Interviewer: How does a binder grip a site made mostly of strands, where small polar side chains and glutamines lie among aromatic rings and lysines? That is the problem posed by this DUF6503 family protein from Flavobacteriaceae.

The target sequence is: MKKSILLLFILFTTNYSFSQEITGQELLEKAIQYHDPNGNWETFNSTFFVTMKTPNKPDRYSTIKIDLPNQYFQVQATQDKKITNYILDKGKCEILFNGKTPTEKEQKENSLNCDRANLYKNYYV

The starting nanobody, numbered sequentially rather than by an antibody scheme, is: QVQLQESGGGLVQAGGSLRLSCATSTHIFHIAAMAWFRQAPGKEREFVAVLRKSGDSTDYANSVKNRFTISRDNAKNTVYLQMNSLKPEDTAVYYCAAIVWIVPRLRESSFDNWGQGTQVTVSS

This is the structural model for those sequences.
């Protein structure tokens, strides 16, 4: 059980694609400290930009808004000429693909669903 | 907040050309659209050109079509306005503007990030 938790932290750090040698525990501790340096996470309201570089894949450019007082979360991600928005607004989920409601085909081909929206929220929040 | 810095303004004779630059503080693919607006003395600010990330689409005010071209350089995080066949009525302060989030319908009020402007003066 403890070995499985350690493996998850190691896999988590490789998903960030950082060039620095940081353990999964240290990365998690830095993320927590960044989000809640003074224990005031409940009032967090910010927009920030993330670029994810993965070998042999197009770069992913994400804009993330977290507004906890208003129960609002949004990720706008651009990768390979596709623009996806995952929006959670007071428990209501909305997904946009290239600025429009995705078709059923687009939803399937790009895994555009509210479970994914919540996974992104849990990842950043 | 995206920071925008215009450059390339100046004085040019009618019929001449000028290229404006707008550098952004983040990668251009974080930004949903970038546009140029201009304001002549005593007039309301008006739309000039827009570049949308979705579809790499561009659009222009009728008064500048076929004379002005909006383009981008992703490596430099910069949007350009190439202005050809300049006329005295093109004299204005030119503003770069951006909107981070995709919206269904772009209007001037949609742009929430603005540069400080660069003066373009076209002499007779």
């Amino acid at each position: 059980m403890k070995k499985s938790i350690l493996l998850l932290f190691i896999l988590f750090t490789t998903n960030y694609s950082f060039s620095q040698e940081i353990t999964g525990q240290e990365l998690l501790e830095k993320a927590i400290q960044y989000h809640d340096p003074n224990g005031n996470w409940e009032t967090f309201n910010s927009t920030f930009f993330v670029t994810m570089k993965t070998p042999n894949k197009p770069d992913r450019y994400s804009t993330i808004k977290i507004d906890l007082p208003n129960q609002y979360f949004q990720v706008q991600a651009t990768q390979d000429k596709k623009i996806t928005n995952y929006i959670l607004d007071k428990g209501k989920c909305e997904i946009l693909f290239n600025g429009k409601t995705p078709t059923e085909k687009e939803q399937k081909e790009n895994s555009l669903n509210c479970d994914r929206a919540n996974l992104y929220k849990n990842y950043y929040v | 907040q995206v920071q925008l810095q215009e450059s390339g303004g100046g004085l040019v004779q009618a019929g001449g050309s000028l290229r404006l630059s707008c550098a952004t503080s983040t990668h251009i693919f974080h930004i949903a659209a970038m546009a140029w607006f201009r304001q002549a003395p005593g007039k309301e600010r008006e739309f000039v050109a827009v570049l949308r990330k979705s579809g790499d689409s561009t659009d222009y005010a009728n008064s500048v079509k076929n004379r002005f071209t909006i383009s981008r350089d992703n490596a430099k995080n910069t949007v350009y306005l190439q202005m050809n066949s300049l006329k005295p009525e093109d004299t204005a302060v030119y503003y770069c503007a951006a909107i981070v989030w995709i919206v269904p319908r772009l209007r001037e009020s949609s742009f929430d990030n603005w540069g400080q402007g660069t003066q373009v003066t076209v002499s007779s």

Designer: It has to combine nonpolar packing with well-placed hydrogen bonds. All structures and binding outcomes here come from computation, not measurement. Initially, the binder's CDR1 loop lies against target Phe49 and Tyr61, CDR2 reaches Thr78 and Ile83, and CDR3 covers the strands around Thr63 and Gln76.

Interviewer: Would you expect K53W, in CDR2, to help the binder engage the target?

Designer: Yes, it should help greatly, and it becomes the running best. Lys53 hydrogen-bonds to target Thr78 and packs against Ile83, whereas Trp53 only grazes Lys81. The pose shifts, however: binder His30 gains a hydrogen bond to target Thr51, and binder Ser54 settles against target Ile83 and Asn98. The benefit may come from that repositioning.

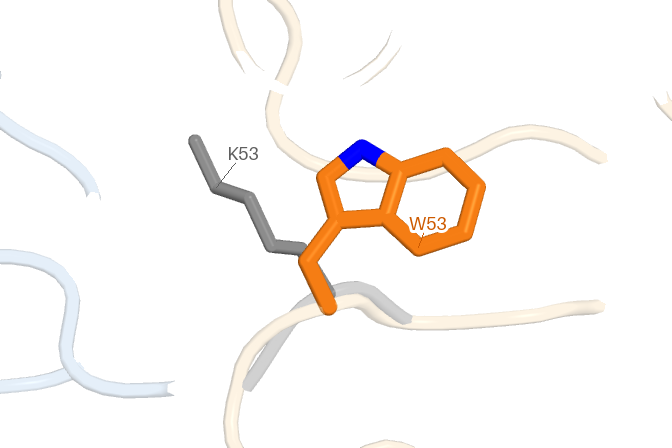
K53W, with the old binder laid onto the new pose, the old side chain gray and the new orange; target residues, blue in these close-ups, are too distant to appear. Only one of the repeated predictions is pictured each time, with dashes for its possible hydrogen bonds; a bond that most other predictions lack is treated as absent in the text.

Interviewer: Would H30M, in CDR1, likely compromise the binder's hold?

Designer: Yes, it likely weakens it, so His30 stays. Histidine packs against target Phe49, Tyr61 and Ser62, hydrogen-bonds to Thr51 and the Val50 backbone, and bonds through its own backbone to Thr63. Methionine keeps only the two aromatic contacts, suggesting that nonpolar bulk cannot replace a ring that also forms hydrogen bonds.

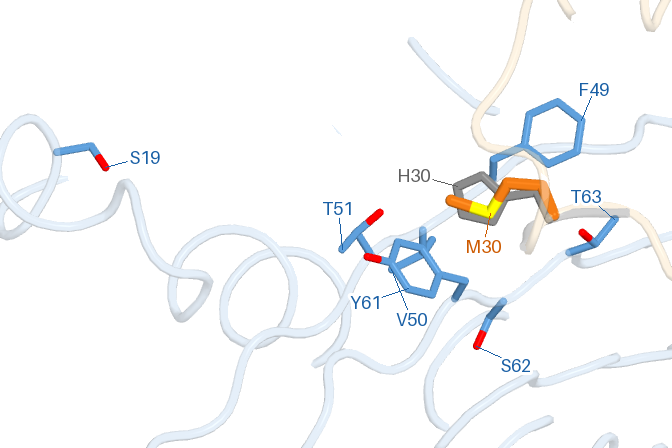
H30M beside target Phe49, Val50, Thr51, Tyr61, Ser62 and Thr63.

Interviewer: Is predicted binding preserved, improved, or reduced following H30V/W101F/I102P?

Designer: Sharply reduced, and the swaps are dropped. No reliable pose emerges. Valine lacks histidine's polar ring, phenylalanine shrinks a CDR3 side chain, and proline removes the backbone NH at 102, where the main chain bonds to target Gln76. Any of these could contribute.

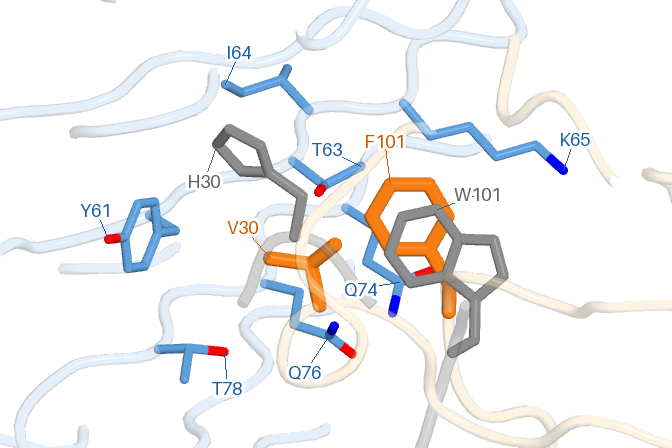
W101F and H30V with target Tyr61, Thr63, Lys65, Gln74 and Gln76.

Interviewer: Should F29Y/S54N/I102M help engagement?

Designer: No, it should hinder it, so the running best stands. Tyr29 keeps phenylalanine's contacts with target Tyr61 and Thr78. Asn54 gives up serine's packing on target Ile83 and Asn98 and its hydrogen bond to Asn98, and Met102 also loses Asn98. Binder Trp53 picks up that residue, apparently without compensating, but no single swap can be blamed.

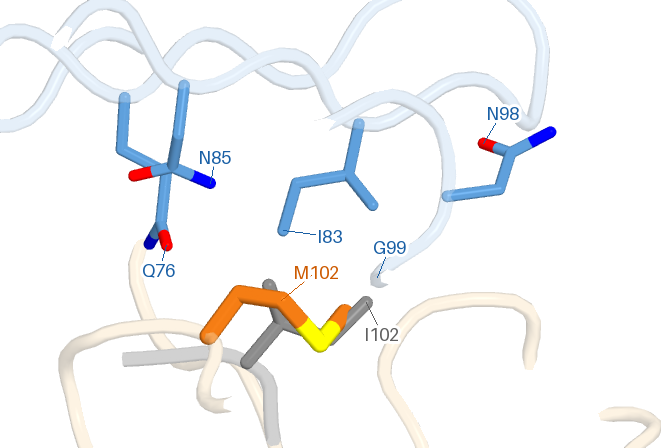
I102M near target Gln76, Ile83, Asn98 and Gly99.

Interviewer: Is H30I likely to loosen the hold?

Designer: Yes, probably severely, and it is discarded. Of histidine's whole network, isoleucine retains only packing against target Phe49, and binder Thr26 loses its contact with that ring. A branched hydrocarbon seems a poor match for this partly polar spot.

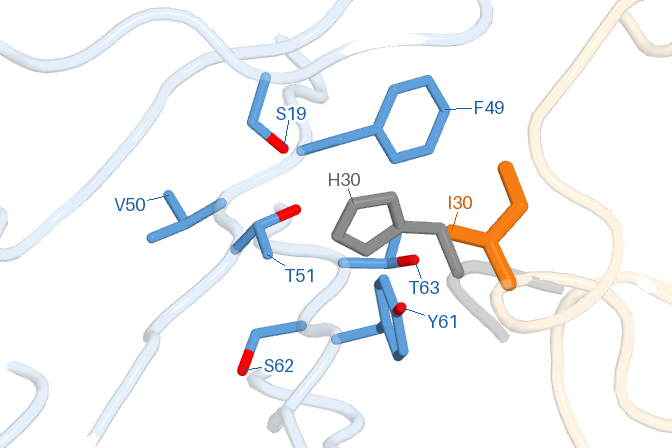
H30I with target Phe49, Thr51, Tyr61, Ser62 and Thr63.

Interviewer: Does W101Y, in CDR3, preserve, improve, or reduce predicted binding?

Designer: It reduces it, so Trp101 stays. Tryptophan spreads across target Thr63, Ile64, Lys65, Gln74 and Gln76, while tyrosine reaches only Lys65. The pose moves, and although new contacts form elsewhere, binder Val100 loses its backbone bond to target Gln76. Perhaps the hydroxyl is hard to accommodate here.

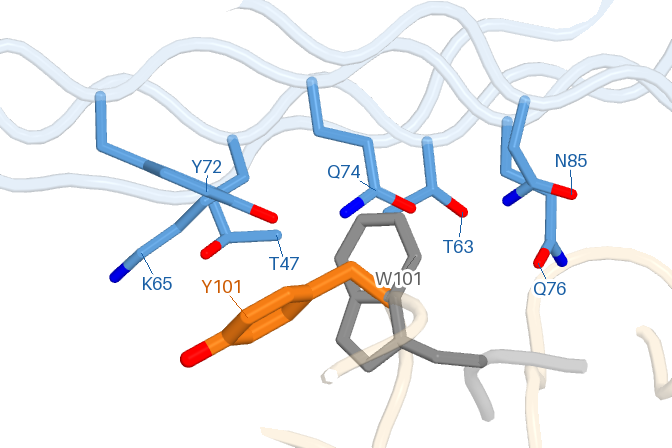
W101Y among target Thr63, Lys65, Gln74 and Gln76.

Interviewer: Would you expect T26V/F29N/W101F to help?

Designer: Yes, it should, and all three enter the running best. Val26 packs against target Phe49 as threonine does. Asn29 loses packing on target Thr78 but keeps the backbone bond to it and the Tyr61 contact. Phe101 covers much of tryptophan's patch, exchanging target Ile64 for Thr47, and binder His30 moves its bond from the target's Val50 backbone to that of Ser62. The credit belongs to the set.

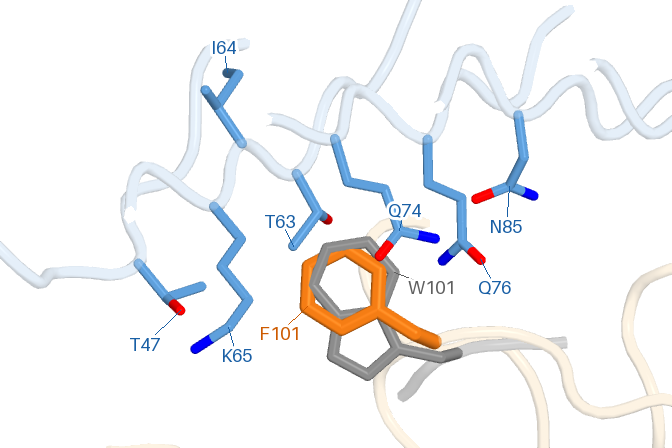
W101F against target Thr47, Thr63, Lys65, Gln74 and Gln76.

Interviewer: Would H30V alone compromise the hold?

Designer: Yes, it likely does so badly, and His30 remains. Valine touches target Phe49 and Tyr61 but loses the bonds to Thr51, Ser62 and Thr63. Like methionine and isoleucine, it offers no polar side-chain atoms to match histidine's, which may explain all three results.

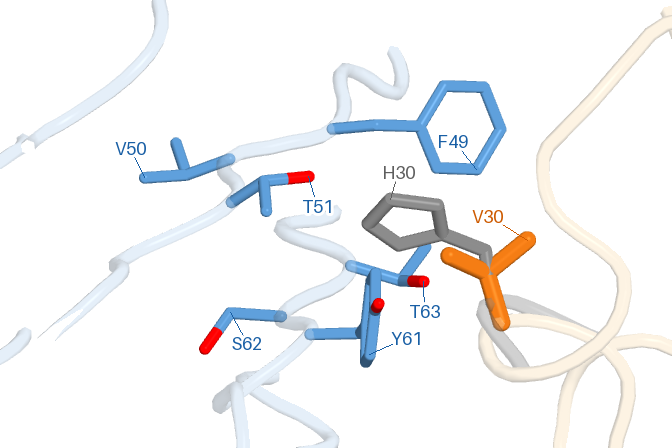
H30V near target Phe49, Thr51, Tyr61, Ser62 and Thr63.

Interviewer: Is predicted binding preserved, improved, or reduced following S54G?

Designer: Roughly preserved, with the running best unchanged. By now binder Ser54 only brushes target Ile83 and Asn98, and glycine makes no lasting contact, so there seems little to lose.

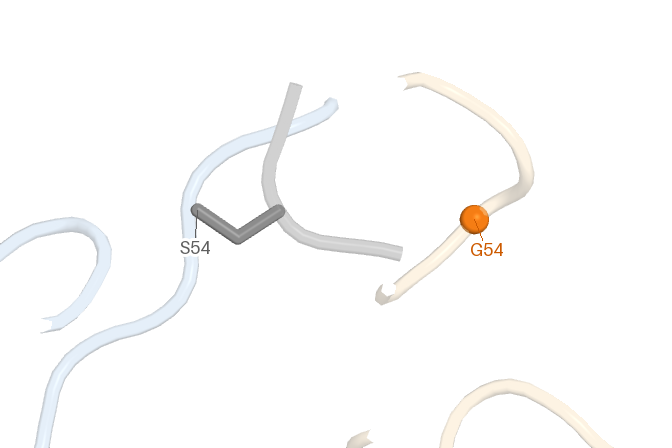
S54G, with the old binder laid onto the new pose and no target residue near enough to draw.

Interviewer: Should H27S/S54T/F101V help the binder engage?

Designer: No, it should hinder engagement, and it is set aside. Ser27 loses histidine's packing and hydrogen bond with target Tyr61, Thr54 stays peripheral, and Val101 no longer reaches target Thr47 or Lys65. In the shifted pose, CDR3 gains contacts, but binder Val26 and Asn29 lose theirs. Loosening CDR1 is a plausible cost, though the swaps cannot be separated.

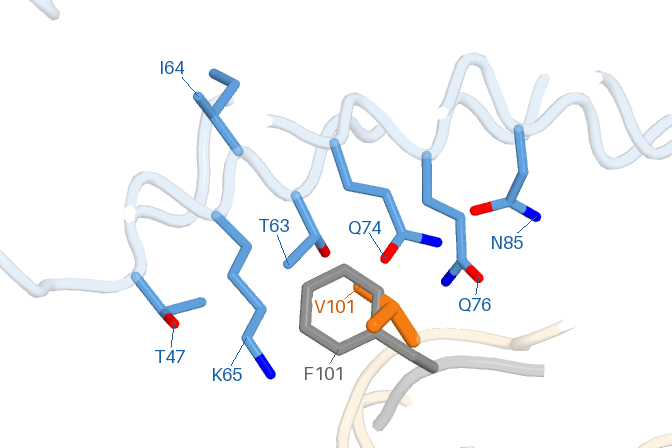
F101V with target Thr47, Thr63, Lys65, Gln74 and Gln76.

Interviewer: Would V26R/F101H/I102N put the hold at risk?

Designer: Yes, the predicted loss is large, and none is kept. The modelled pose is too uncertain to read contacts from. Three nonpolar side chains that pack around target Phe49, Thr63 and Ile83 turn polar or charged together, which may remove too much hydrophobic contact.

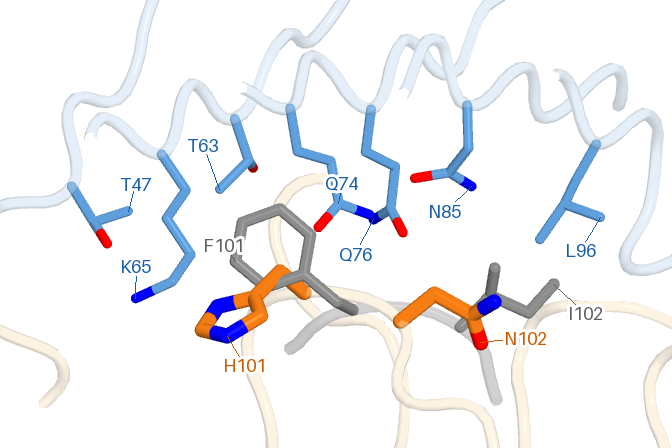
F101H and I102N near target Thr63, Lys65, Gln74, Gln76 and Leu96.

Interviewer: Does S54D preserve, improve, or reduce predicted binding?

Designer: It improves it and joins the running best. Asp54 trades serine's faint contacts for a slight touch on target Lys81, while binder Trp53 gains a hydrogen bond to that lysine's backbone and packs against target Asn98. A short acid near the positive charge may help seat the loop.

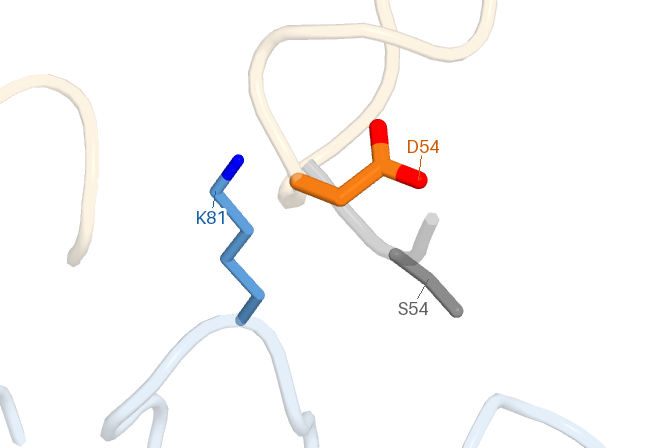
S54D beside target Lys81, with the old binder laid onto the new pose.

Interviewer: Would you expect D54E to help?

Designer: No, it should hinder engagement, so Asp54 stays. Glutamate packs against target Asn98, but target Lys81 loses both its backbone bond with binder Trp53 and a salt bridge with binder Asp56. The charge is unchanged, so the extra length is the likely problem.

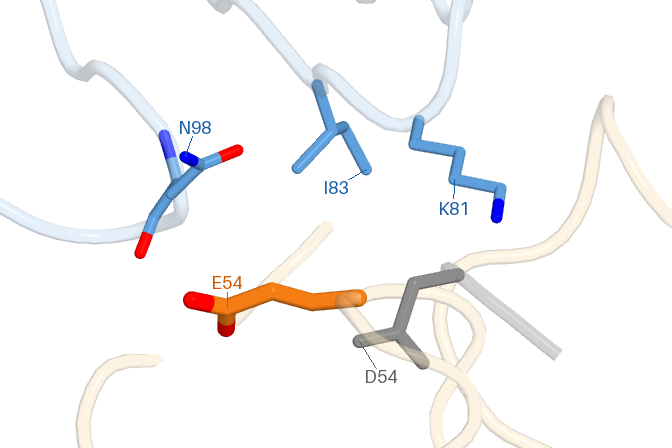
D54E with target Lys81, Ile83 and Asn98.

Interviewer: Would F101L likely compromise the hold?

Designer: Unlikely; the hold probably stays about the same, and Phe101 is retained. Leucine misses target Thr47 but still covers Thr63, Lys65, Gln74 and Gln76, and binder His30 and Ile102 add backbone bonds to the two glutamines. Aromaticity appears optional if a nonpolar side chain covers this patch.

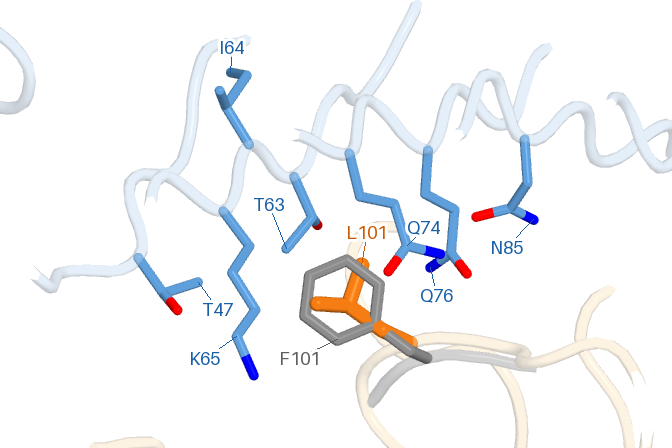
F101L against target Thr47, Thr63, Lys65, Gln74 and Gln76.

Interviewer: Is predicted binding preserved, improved, or reduced following V26L/D54E/I102H?

Designer: Greatly reduced, so nothing carries forward. Leu26 still meets target Phe49, but the binder's framework Val2 no longer does. Glu54 packs against target Ile83 and Asn98 while binder Trp53 loses its Lys81 and Asn98 contacts, and His102 gives up Ile83. D54E is unfavorable alone, and the other swaps may deepen the loss.

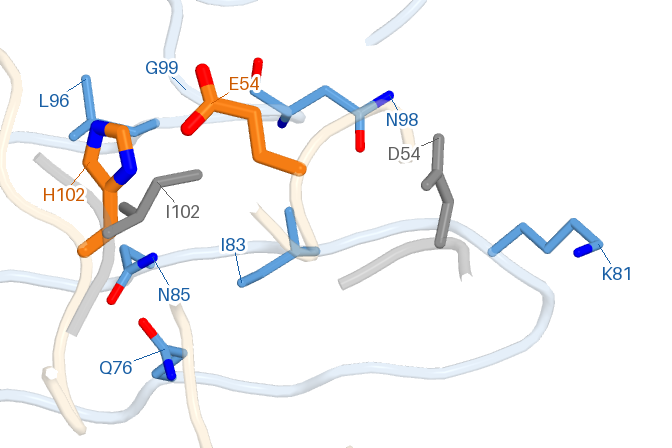
I102H and D54E among target Gln76, Lys81, Ile83, Asn98 and Gly99.

Interviewer: Should A32R, in CDR1, help engagement?

Designer: No, it should hinder it considerably, and Ala32 stays. Alanine only skims target Gln76 and Ile83, whereas arginine packs against both and hydrogen-bonds to Thr78. Yet binder Asn29 and His30 lose their backbone bonds to target Thr78 and Thr63. The bulk seems to gain contacts at its neighbors' expense.

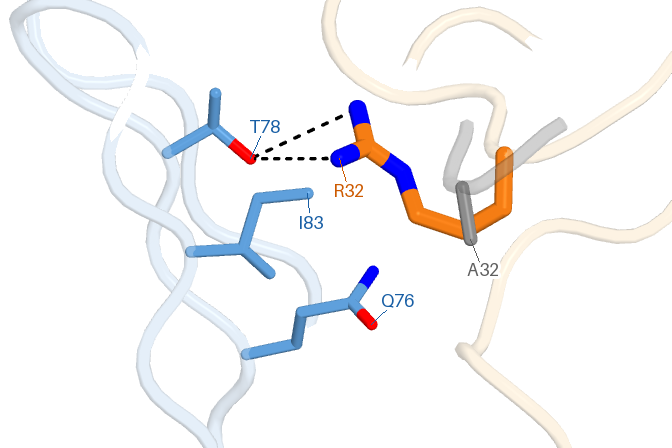
A32R with target Gln76, Thr78 and Ile83.

Interviewer: Is F101D likely to weaken the hold?

Designer: Yes, probably by a lot, and it is rejected. Aspartate forms a salt bridge with target Lys65 but abandons phenylalanine's packing from Thr47 to Gln76, and binder Trp53 loses its bond to target Lys81. One charge pair apparently cannot replace that coverage.

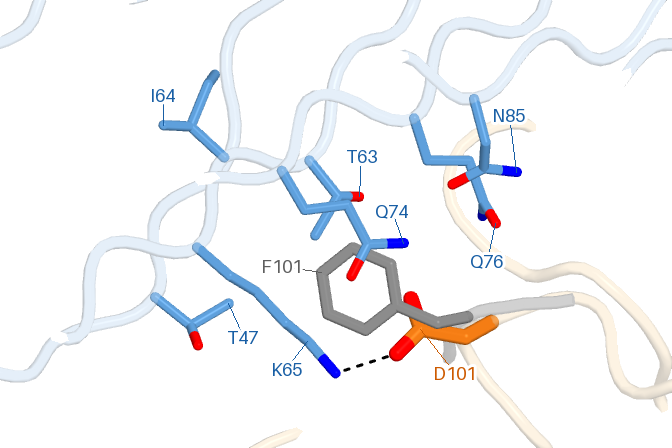
F101D near target Thr47, Thr63, Lys65, Gln74 and Gln76.

Interviewer: Does A32G preserve, improve, or reduce predicted binding?

Designer: It more or less preserves it, leaving Ala32 in place. Glycine, like alanine, hardly meets target Gln76 and Ile83. Binder His30 gains a backbone bond to target Gln76, while binder Ile102 loses target Gly99. Being small seems to be what matters here.

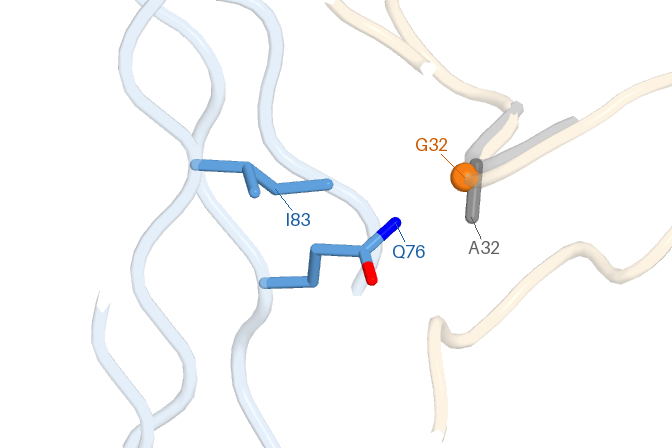
A32G beside target Gln76 and Ile83.

Interviewer: Which design comes out best overall?

Designer: The one carrying T26V/F29N/K53W/S54D/W101F. Its predicted binding is far better than the starting nanobody's, and its interface is modelled with confidence.

Its sequence is: QVQLQESGGGLVQAGGSLRLSCATSVHINHIAAMAWFRQAPGKEREFVAVLRWDGDSTDYANSVKNRFTISRDNAKNTVYLQMNSLKPEDTAVYYCAAIVFIVPRLRESSFDNWGQGTQVTVSS

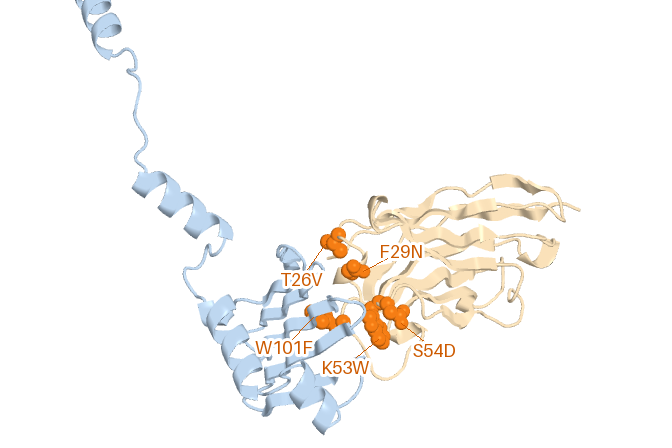
The whole final complex, with the target pale blue, the binder pale orange and side chains that differ from the start as orange spheres.

Interviewer: So what does this target want from a binder?

Designer: The predictions favor histidine at binder position 30, packing against target Phe49 and Tyr61 while hydrogen-bonding to Thr51, Ser62 and Thr63. Around it, binder Val2 and Val26 cover target Phe49, and binder His27 and Asn29 meet Tyr61. Position 32 does best small.

In CDR3, they favor a sizeable nonpolar side chain at 101, such as phenylalanine or leucine, across target Thr63, Lys65, Gln74 and Gln76, flanked by backbone bonds from binder Val100 and Ile102 to Gln76. Isoleucine at 102 looks safest, though it is only ever replaced alongside other swaps. In CDR2, they favor Trp53 with a short acid at 54, letting Trp53 and Asp56 engage target Lys81.

They argue against aliphatic replacements at 30, arginine at 32, glutamate at 54, and tyrosine or aspartate at 101. A new hydrogen bond or salt bridge is a poor trade when it costs the packing and backbone bonds already in place.